Mutating a minibinder against mimivirus protein R408

The target is uncharacterized protein R408 from Acanthamoeba polyphaga mimivirus.

Target sequence: MSNDTLFISLGSTCGIAYQLQKLGLKKESLPFDWVKSDNITSICHIIKNGFDSFGEFSQLELQRQSTKHPVLETDDWISTENTVSYVYRNKIGTQFFHDFPDQFDSETSSIYINFKNKYIRRFDRFYGLFSSGKKLVFIRDEFKPNKLSRESVEELIDLLVSMLSNNTTINFILCIHNPSNKSFGWIDSLEKKYNFIKIIIDNNKFNGWQRDNLNWKEILLNE

Starting binder sequence: MNPLAERRLERIRRKFGLSDDEYEELLAQYEEIFEQVVNPNNRKDLESVLDEVEEWAEDYFGD

This is the structural model for those sequences.
Amino acid sequence: MSNDTLFISLGSTCGIAYQLQKLGLKKESLPFDWVKSDNITSICHIIKNGFDSFGEFSQLELQRQSTKHPVLETDDWISTENTVSYVYRNKIGTQFFHDFPDQFDSETSSIYINFKNKYIRRFDRFYGLFSSGKKLVFIRDEFKPNKLSRESVEELIDLLVSMLSNNTTINFILCIHNPSNKSFGWIDSLEKKYNFIKIIIDNNKFNGWQRDNLNWKEILLNE
Amino acid sequence: MNPLAERRLERIRRKFGLSDDEYEELLAQYEEIFEQVVNPNNRKDLESVLDEVEEWAEDYFGD
Repeated sequence: MSNDTLFISLGSTCGIAYQLQKLGLKKESLPFDWVKSDNITSICHIIKNGFDSFGEFSQLELQRQSTKHPVLETDDWISTENTVSYVYRNKIGTQFFHDFPDQFDSETSSIYINFKNKYIRRFDRFYGLFSSGKKLVFIRDEFKPNKLSRESVEELIDLLVSMLSNNTTINFILCIHNPSNKSFGWIDSLEKKYNFIKIIIDNNKFNGWQRDNLNWKEILLNE
Repeated sequence: MNPLAERRLERIRRKFGLSDDEYEELLAQYEEIFEQVVNPNNRKDLESVLDEVEEWAEDYFGD
């Protein structure tokens, strides 16, 4: 494994970040690691607009309380089974399961300020990757196959490529959860257009957010 | 299963015309979200889970 390769989760759930951490391929948390994101278009919007579109105070609304999700105060996954997590959602469908140990009602709340400072650091890291001079392997695990289109995938790939500088290179892996065996007539042409992408169709039934049903070592490392 | 959840999931099944395999996926999604609830008898949290599942179903099965 090269010190020149970085693996970046683009969601849609915590499963990719979990698998990266389990394989020792993750050093620090990035913006999409520990959230549940909506579709690829929402990811493009967040990348274009930064933290303000993601977690600015007016973007957030309490969705649910009394969940068993651990609150992650650091970059490491820490099981805190006794912690009640308050689930917030932003206006573009991102859900925050691991960030809020209590409700808040002002932008001066320490709960909000800690969240904001944490994600500003994560966005700074994320944007810094594009001039790192390393190989960036982006991974998206898609759970909404009916909302997936050639155009949305192309938009994301083109956006990521447009941000590269300083001899930084890209690989892109798209895993598609597809238990209904939907046909994707655009995969072959997309893989021909971009010689650095890999698309994997997972026809298995859902077997948990961890995605332990796939061989991530083989997928990510060709092992 | 809680009768409220059963009624809502059946309504979703009919709304989208789900096949048996698609309904099985809906149930798996429901179970994944529902097992995260600390108090499964809290009606407000159950309704929130069912709302989230229906939002997911609209995105997953909708046009």

All structures and binding effects described here are computed predictions, not measurements.

1. Mutating binder Asn39 to Met, Glu55 to Gln and Gly62 to Glu is predicted to leave binding just as poor. With or without these changes to the loops and helix 3, the binder has no reliable placement on the target. The starting design remains the baseline, the best design so far.

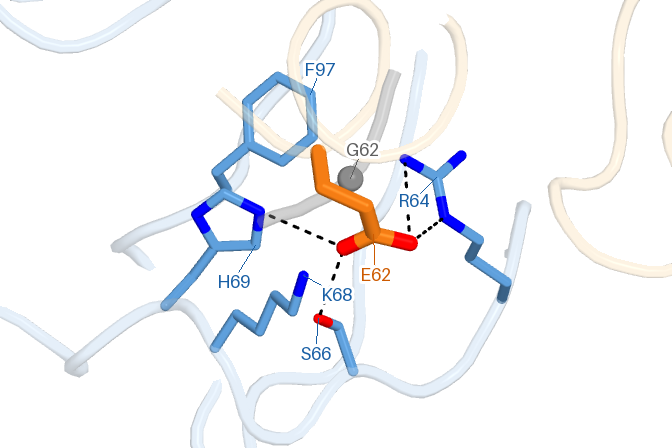
Gly62 to Glu near target Arg64, Lys68 and His69, with the old binder overlaid on the new pose, the old side chain gray, the new one orange and target residues blue. Throughout, dashed lines are the polar contacts of just the one model drawn; the text follows the consensus of the predictions, so the two can differ.

2. With Gln29 to Met in helix 2, and Asp45 to Gln and Glu52 to Asp in helix 3, the design is expected to be an equally poor binder. It still docks too uncertainly for contacts to be read.

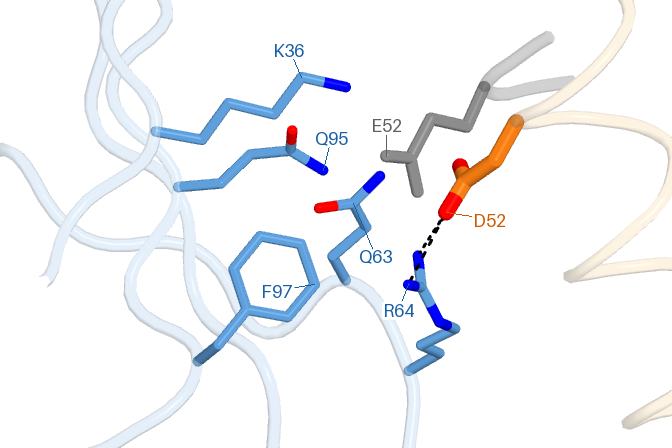
Glu52 to Asp near target Gln63, Arg64 and Gln95.

3. Pairing Asp45 to Trp with Glu52 to Asp is predicted to strengthen binding. Helix 3 now finds a seat: Trp45 lies against target Arg64 and Gln65, while Asp52 forms a salt bridge with that arginine and a hydrogen bond to target Gln95. Asp52 was also present in trial 2, so the broad indole ring may be the difference, though neither mutation is tested alone. Both enter the baseline.

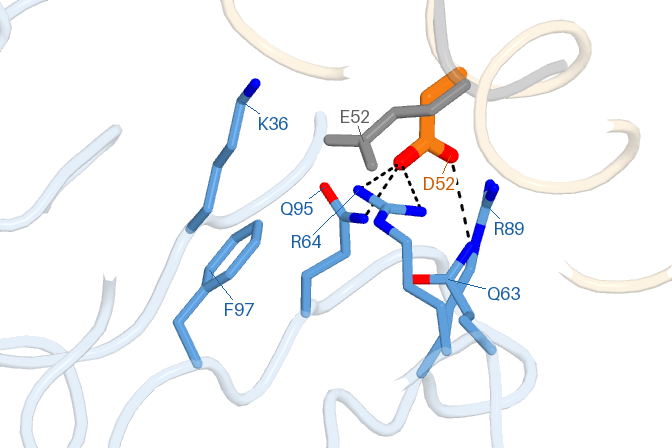
Glu52 to Asp among target Arg64, Arg89 and Gln95.

4. Trp45 to Thr with Asp52 to Tyr is predicted to weaken binding, and the defined pose disappears. Threonine offers target Arg64 far less surface, and tyrosine cannot pair with its charge, so either loss could be responsible.

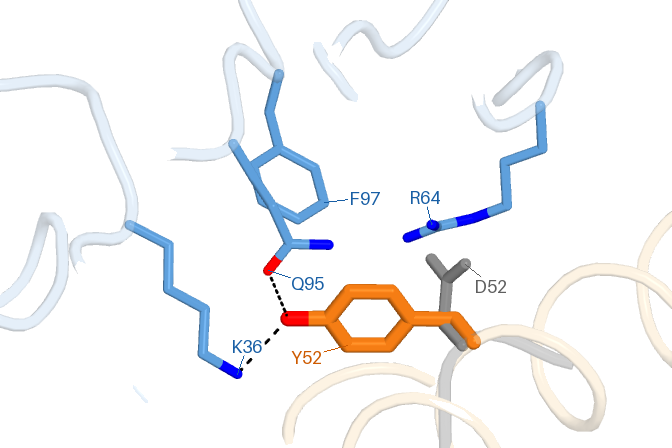
Asp52 to Tyr near target Arg64 and Gln95, with the old binder overlaid on the new pose.

5. The variant carrying Arg11 to Glu, Glu22 to Asp and Trp45 to Gln is expected to be a weaker binder. It no longer docks reliably. Binder Arg11 in helix 1 and Glu22 in helix 2 have no consistent target partners in the baseline, so suspicion falls on the missing ring.

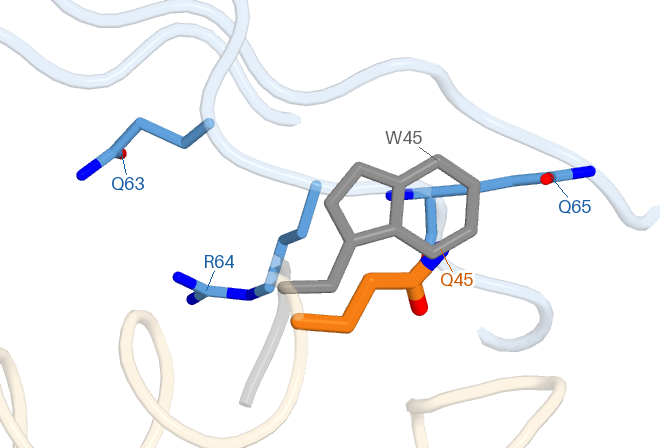
Trp45 to Gln beside target Gln63, Arg64 and Gln65.

6. Combining Glu32 to Phe with Trp45 to Gln is predicted to weaken binding. Placement again becomes uncertain. Glu32 in helix 2 only grazes target Phe206, making the lost tryptophan packing the likelier cause.

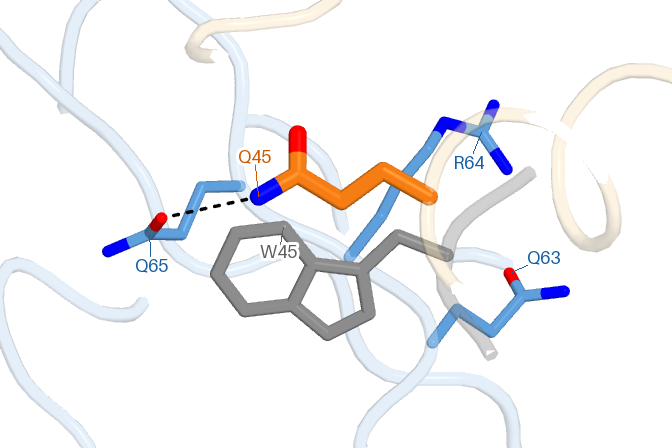
Trp45 to Gln with target Gln63, Arg64 and Gln65.

7. Glu32 to Phe with Trp45 to His is predicted to weaken binding, though with some doubt. No dependable pose emerges. Histidine is aromatic, but its small, polar ring may cover target Arg64 and Gln65 too poorly.

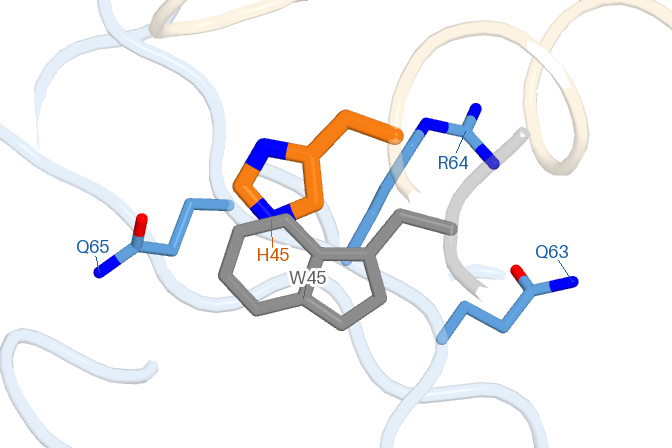
Trp45 to His beside target Gln63, Arg64 and Gln65.

8. Trp45 to Tyr, Glu55 to Asp and Asp59 to Glu, all in helix 3, leave predicted binding about the same. Tyr45 rests on target Gln63 and Arg64, suggesting that another large ring can serve. The binder's acids change salt-bridge partners, position 55 from target Arg89 to Lys144 and position 59 from target Lys144 to Lys36. The baseline stays.

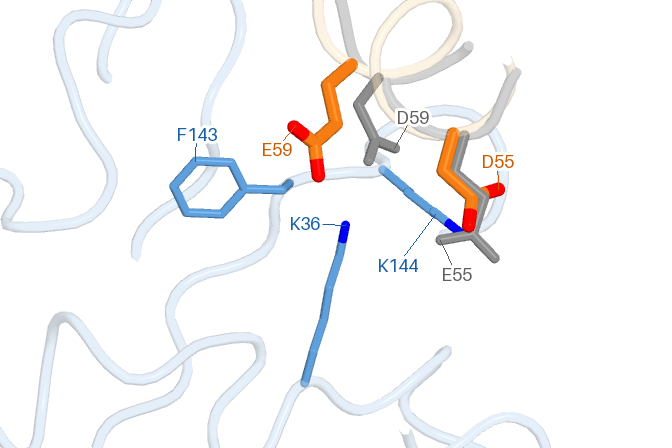
Asp59 to Glu and Glu55 to Asp near target Lys36, Phe143 and Lys144, with the old binder overlaid on the new pose.

9. After Glu55 to Asp and Phe61 to Leu, the design is expected to bind about as well as the baseline. The shorter acid still reaches target Arg89. A backbone hydrogen bond to target Asn146 appears at binder Leu61 and vanishes at Gly62, plausibly an even trade. Neither mutation is kept.

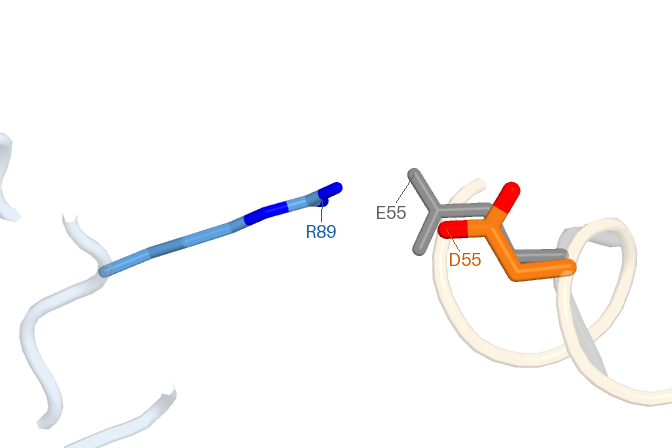
Glu55 to Asp beside target Arg89.

10. Gln29 to Phe together with Asp59 to Gly is predicted to strengthen binding greatly. Where Gln29 has no lasting contact, Phe29 packs against target Phe206, giving helix 2 a hydrophobic foothold. Gly59 gives up a salt bridge to target Lys144 but keeps the backbone hydrogen bonds with target Asn146. The aromatic pairing, an easier fit at the end of helix 3, or both may explain the gain. Both mutations join the baseline.

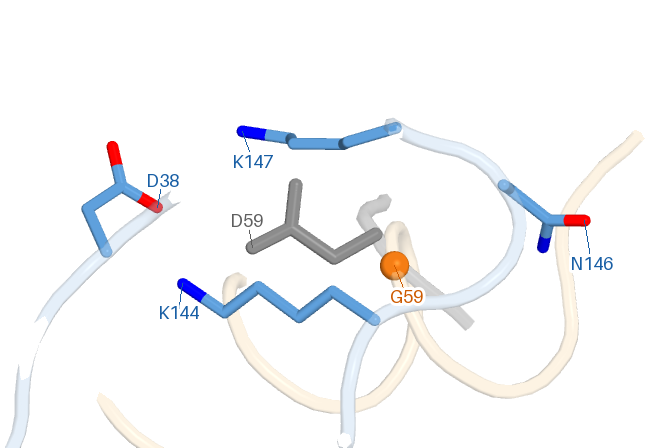
Asp59 to Gly near target Asp38, Lys144, Asn146 and Lys147.

11. With Phe29 to Asp and Trp45 to Gln, the design is expected to be a much weaker binder. It adopts a different pose, in which Asp29 pairs with target Lys144 and Lys147 and binder Gln45 has no steady partner. The new salt bridges apparently cannot replace the packing of the two rings.

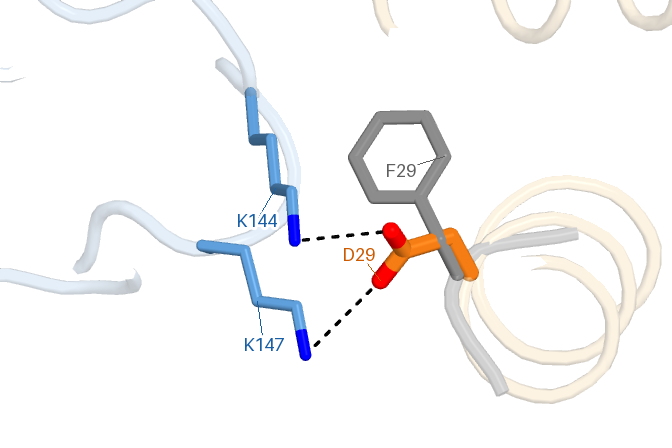
Phe29 to Asp near target Lys144 and Lys147, with the old binder overlaid on the new pose.

12. Ile33 to Glu in helix 2, plus Gln36 to Ala in the following loop, is predicted to weaken binding. Ile33 only brushes target Arg64, whereas Glu33 forms salt bridges with target Lys36 and Arg64 and lies against Phe97. Stripping water from a charge beside that ring may cost more than the bridges repay. Binder Ala36 could also contribute, since it keeps its backbone pairing with target Thr67 but loses contact with His69.

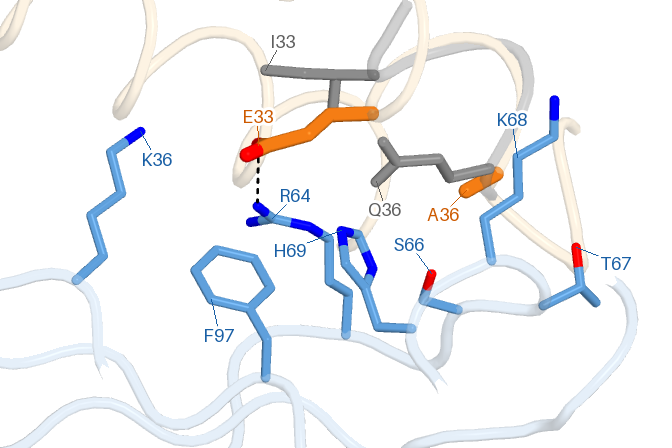
Gln36 to Ala and Ile33 to Glu among target Lys36, Arg64, Thr67, His69 and Phe97.

13. Mutating Val37 to Glu, Val38 to Leu and Asp52 to Ser is predicted to weaken binding sharply, leaving no trustworthy pose. In the baseline loop, Val37 makes little contact, while Val38 pairs its backbone with target Gln65 and packs along that strand. Leucine may fit poorly there, and serine cannot reproduce the salt bridge from binder Asp52 to target Arg64. These effects cannot be separated.

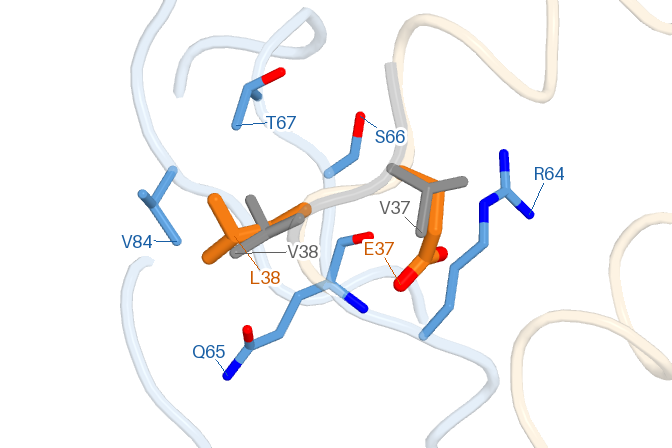
Val38 to Leu and Val37 to Glu along target Arg64, Gln65, Ser66 and Thr67.

14. Arg43 to Glu, Trp45 to Gln and Gly59 to Asp give what is expected to be a far weaker binder. It has no settled placement. Binder Arg43 has no regular contact to lose, and earlier baselines dock with Asp59, so removing the ring from target Arg64 and Gln65 is again a likely contributor.

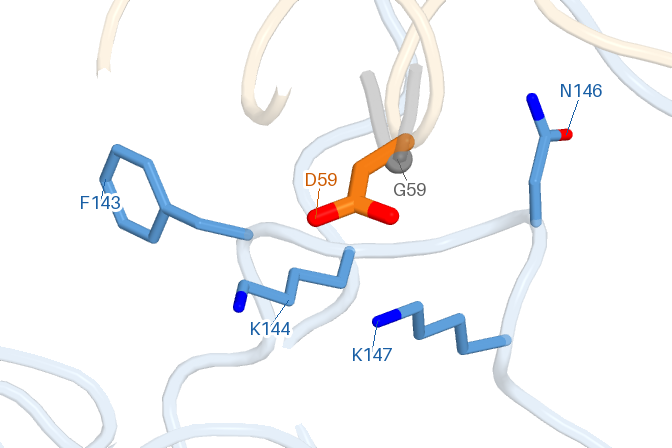
Gly59 to Asp near target Phe143, Lys144, Asn146 and Lys147.

15. Glu32 to Phe, Glu35 to Gly and Val38 to Ala are together predicted to strengthen binding. The two glutamates only skim the target, and their replacements make no steady contact. Ala38 keeps the backbone pairing with target Gln65 while shedding contact with Ser66 and Thr67. Nearby, binder Ile33 gains packing against target Phe206 and a backbone hydrogen bond to target His69, and binder Phe34 meets target Phe97. A trimmer loop may let helix 2 settle closer, but no single mutation can be credited. All three enter the baseline.

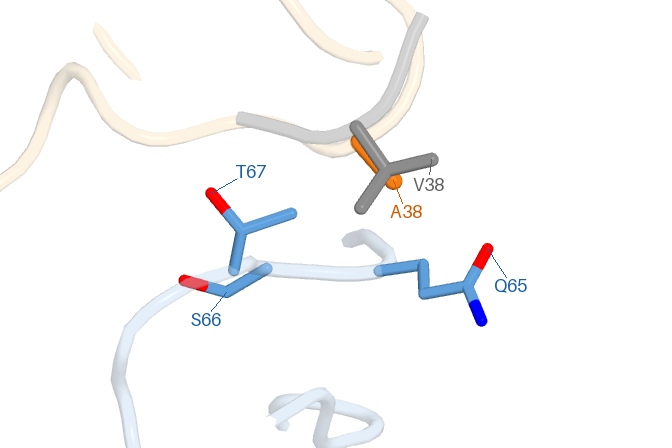
Val38 to Ala beside target Gln65, Ser66 and Thr67.

16. The design with Gln36 to Ala and Asp63 to Asn is expected to be a weaker binder. Binder position 36 loses its backbone hydrogen bonds with target Ser66 and Thr67, while the binder's last residue loses only a faint contact with target Asn146. As trial 12 also suggests, glutamine may help hold the loop against the strand.

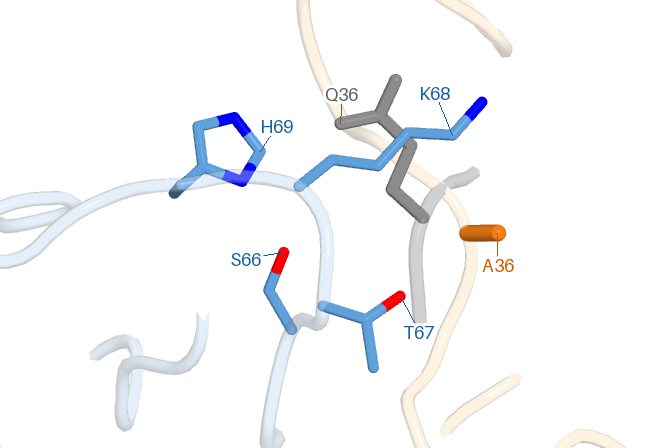
Gln36 to Ala beside target Ser66, Thr67, Lys68 and His69.

17. Glu55 to Lys with Gly59 to Trp is predicted to weaken binding severely, and reliable docking is lost. Glu55 sits near the like-charged target Asp38 but forms a salt bridge with target Arg89, which lysine would repel. Tryptophan may also crowd the close backbone approach to target Asn146.

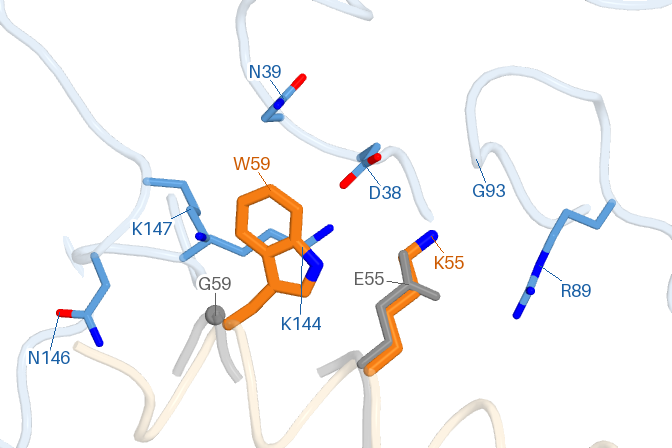
Gly59 to Trp and Glu55 to Lys near target Asp38, Arg89, Lys144 and Asn146.

The best design overall comes from trial 15 and is expected to be a far stronger binder than the start, with a confidently modelled interface. It carries Gln29 to Phe, Glu32 to Phe, Glu35 to Gly, Val38 to Ala, Asp45 to Trp, Glu52 to Asp and Asp59 to Gly.

Final sequence: MNPLAERRLERIRRKFGLSDDEYEELLAFYEFIFGQVANPNNRKWLESVLDDVEEWAEGYFGD

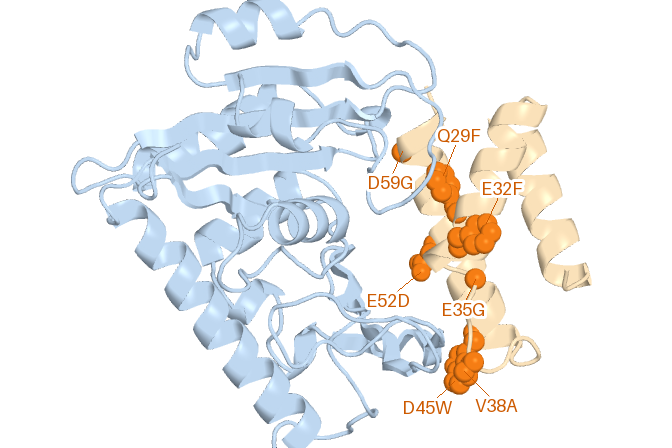
The final complex, with the target pale blue, the binder pale orange and side chains that differ from the start as orange spheres.

On the binder's helix 3, the predictions favor a large aromatic at 45, tryptophan or perhaps tyrosine, against target Arg64. They also favor aspartate at 52, facing target Gln63, Arg64, Arg89 and Gln95, an acid at 55, and glycine at 59 beside target Asn146. Binder Trp56 and Tyr60 pack around target Phe143, though neither is varied.

On helix 2, they favor hydrophobic side chains: Phe29 and Ile33 against target Phe206, with the unvaried binder Phe34 against target Phe97. The following loop pairs its backbone with the target strand from Gln65 to Thr67, and fares best with glutamine at 36 and small residues at 35 and 38.

The changes to avoid, each seen only in combination, are smaller polar residues at binder position 45, acids at 29 or 33, alanine at 36, loss of the acid at 52, lysine at 55 and tryptophan at 59. New salt bridges do not by themselves signal stronger predicted binding, especially when they come at the expense of aromatic packing.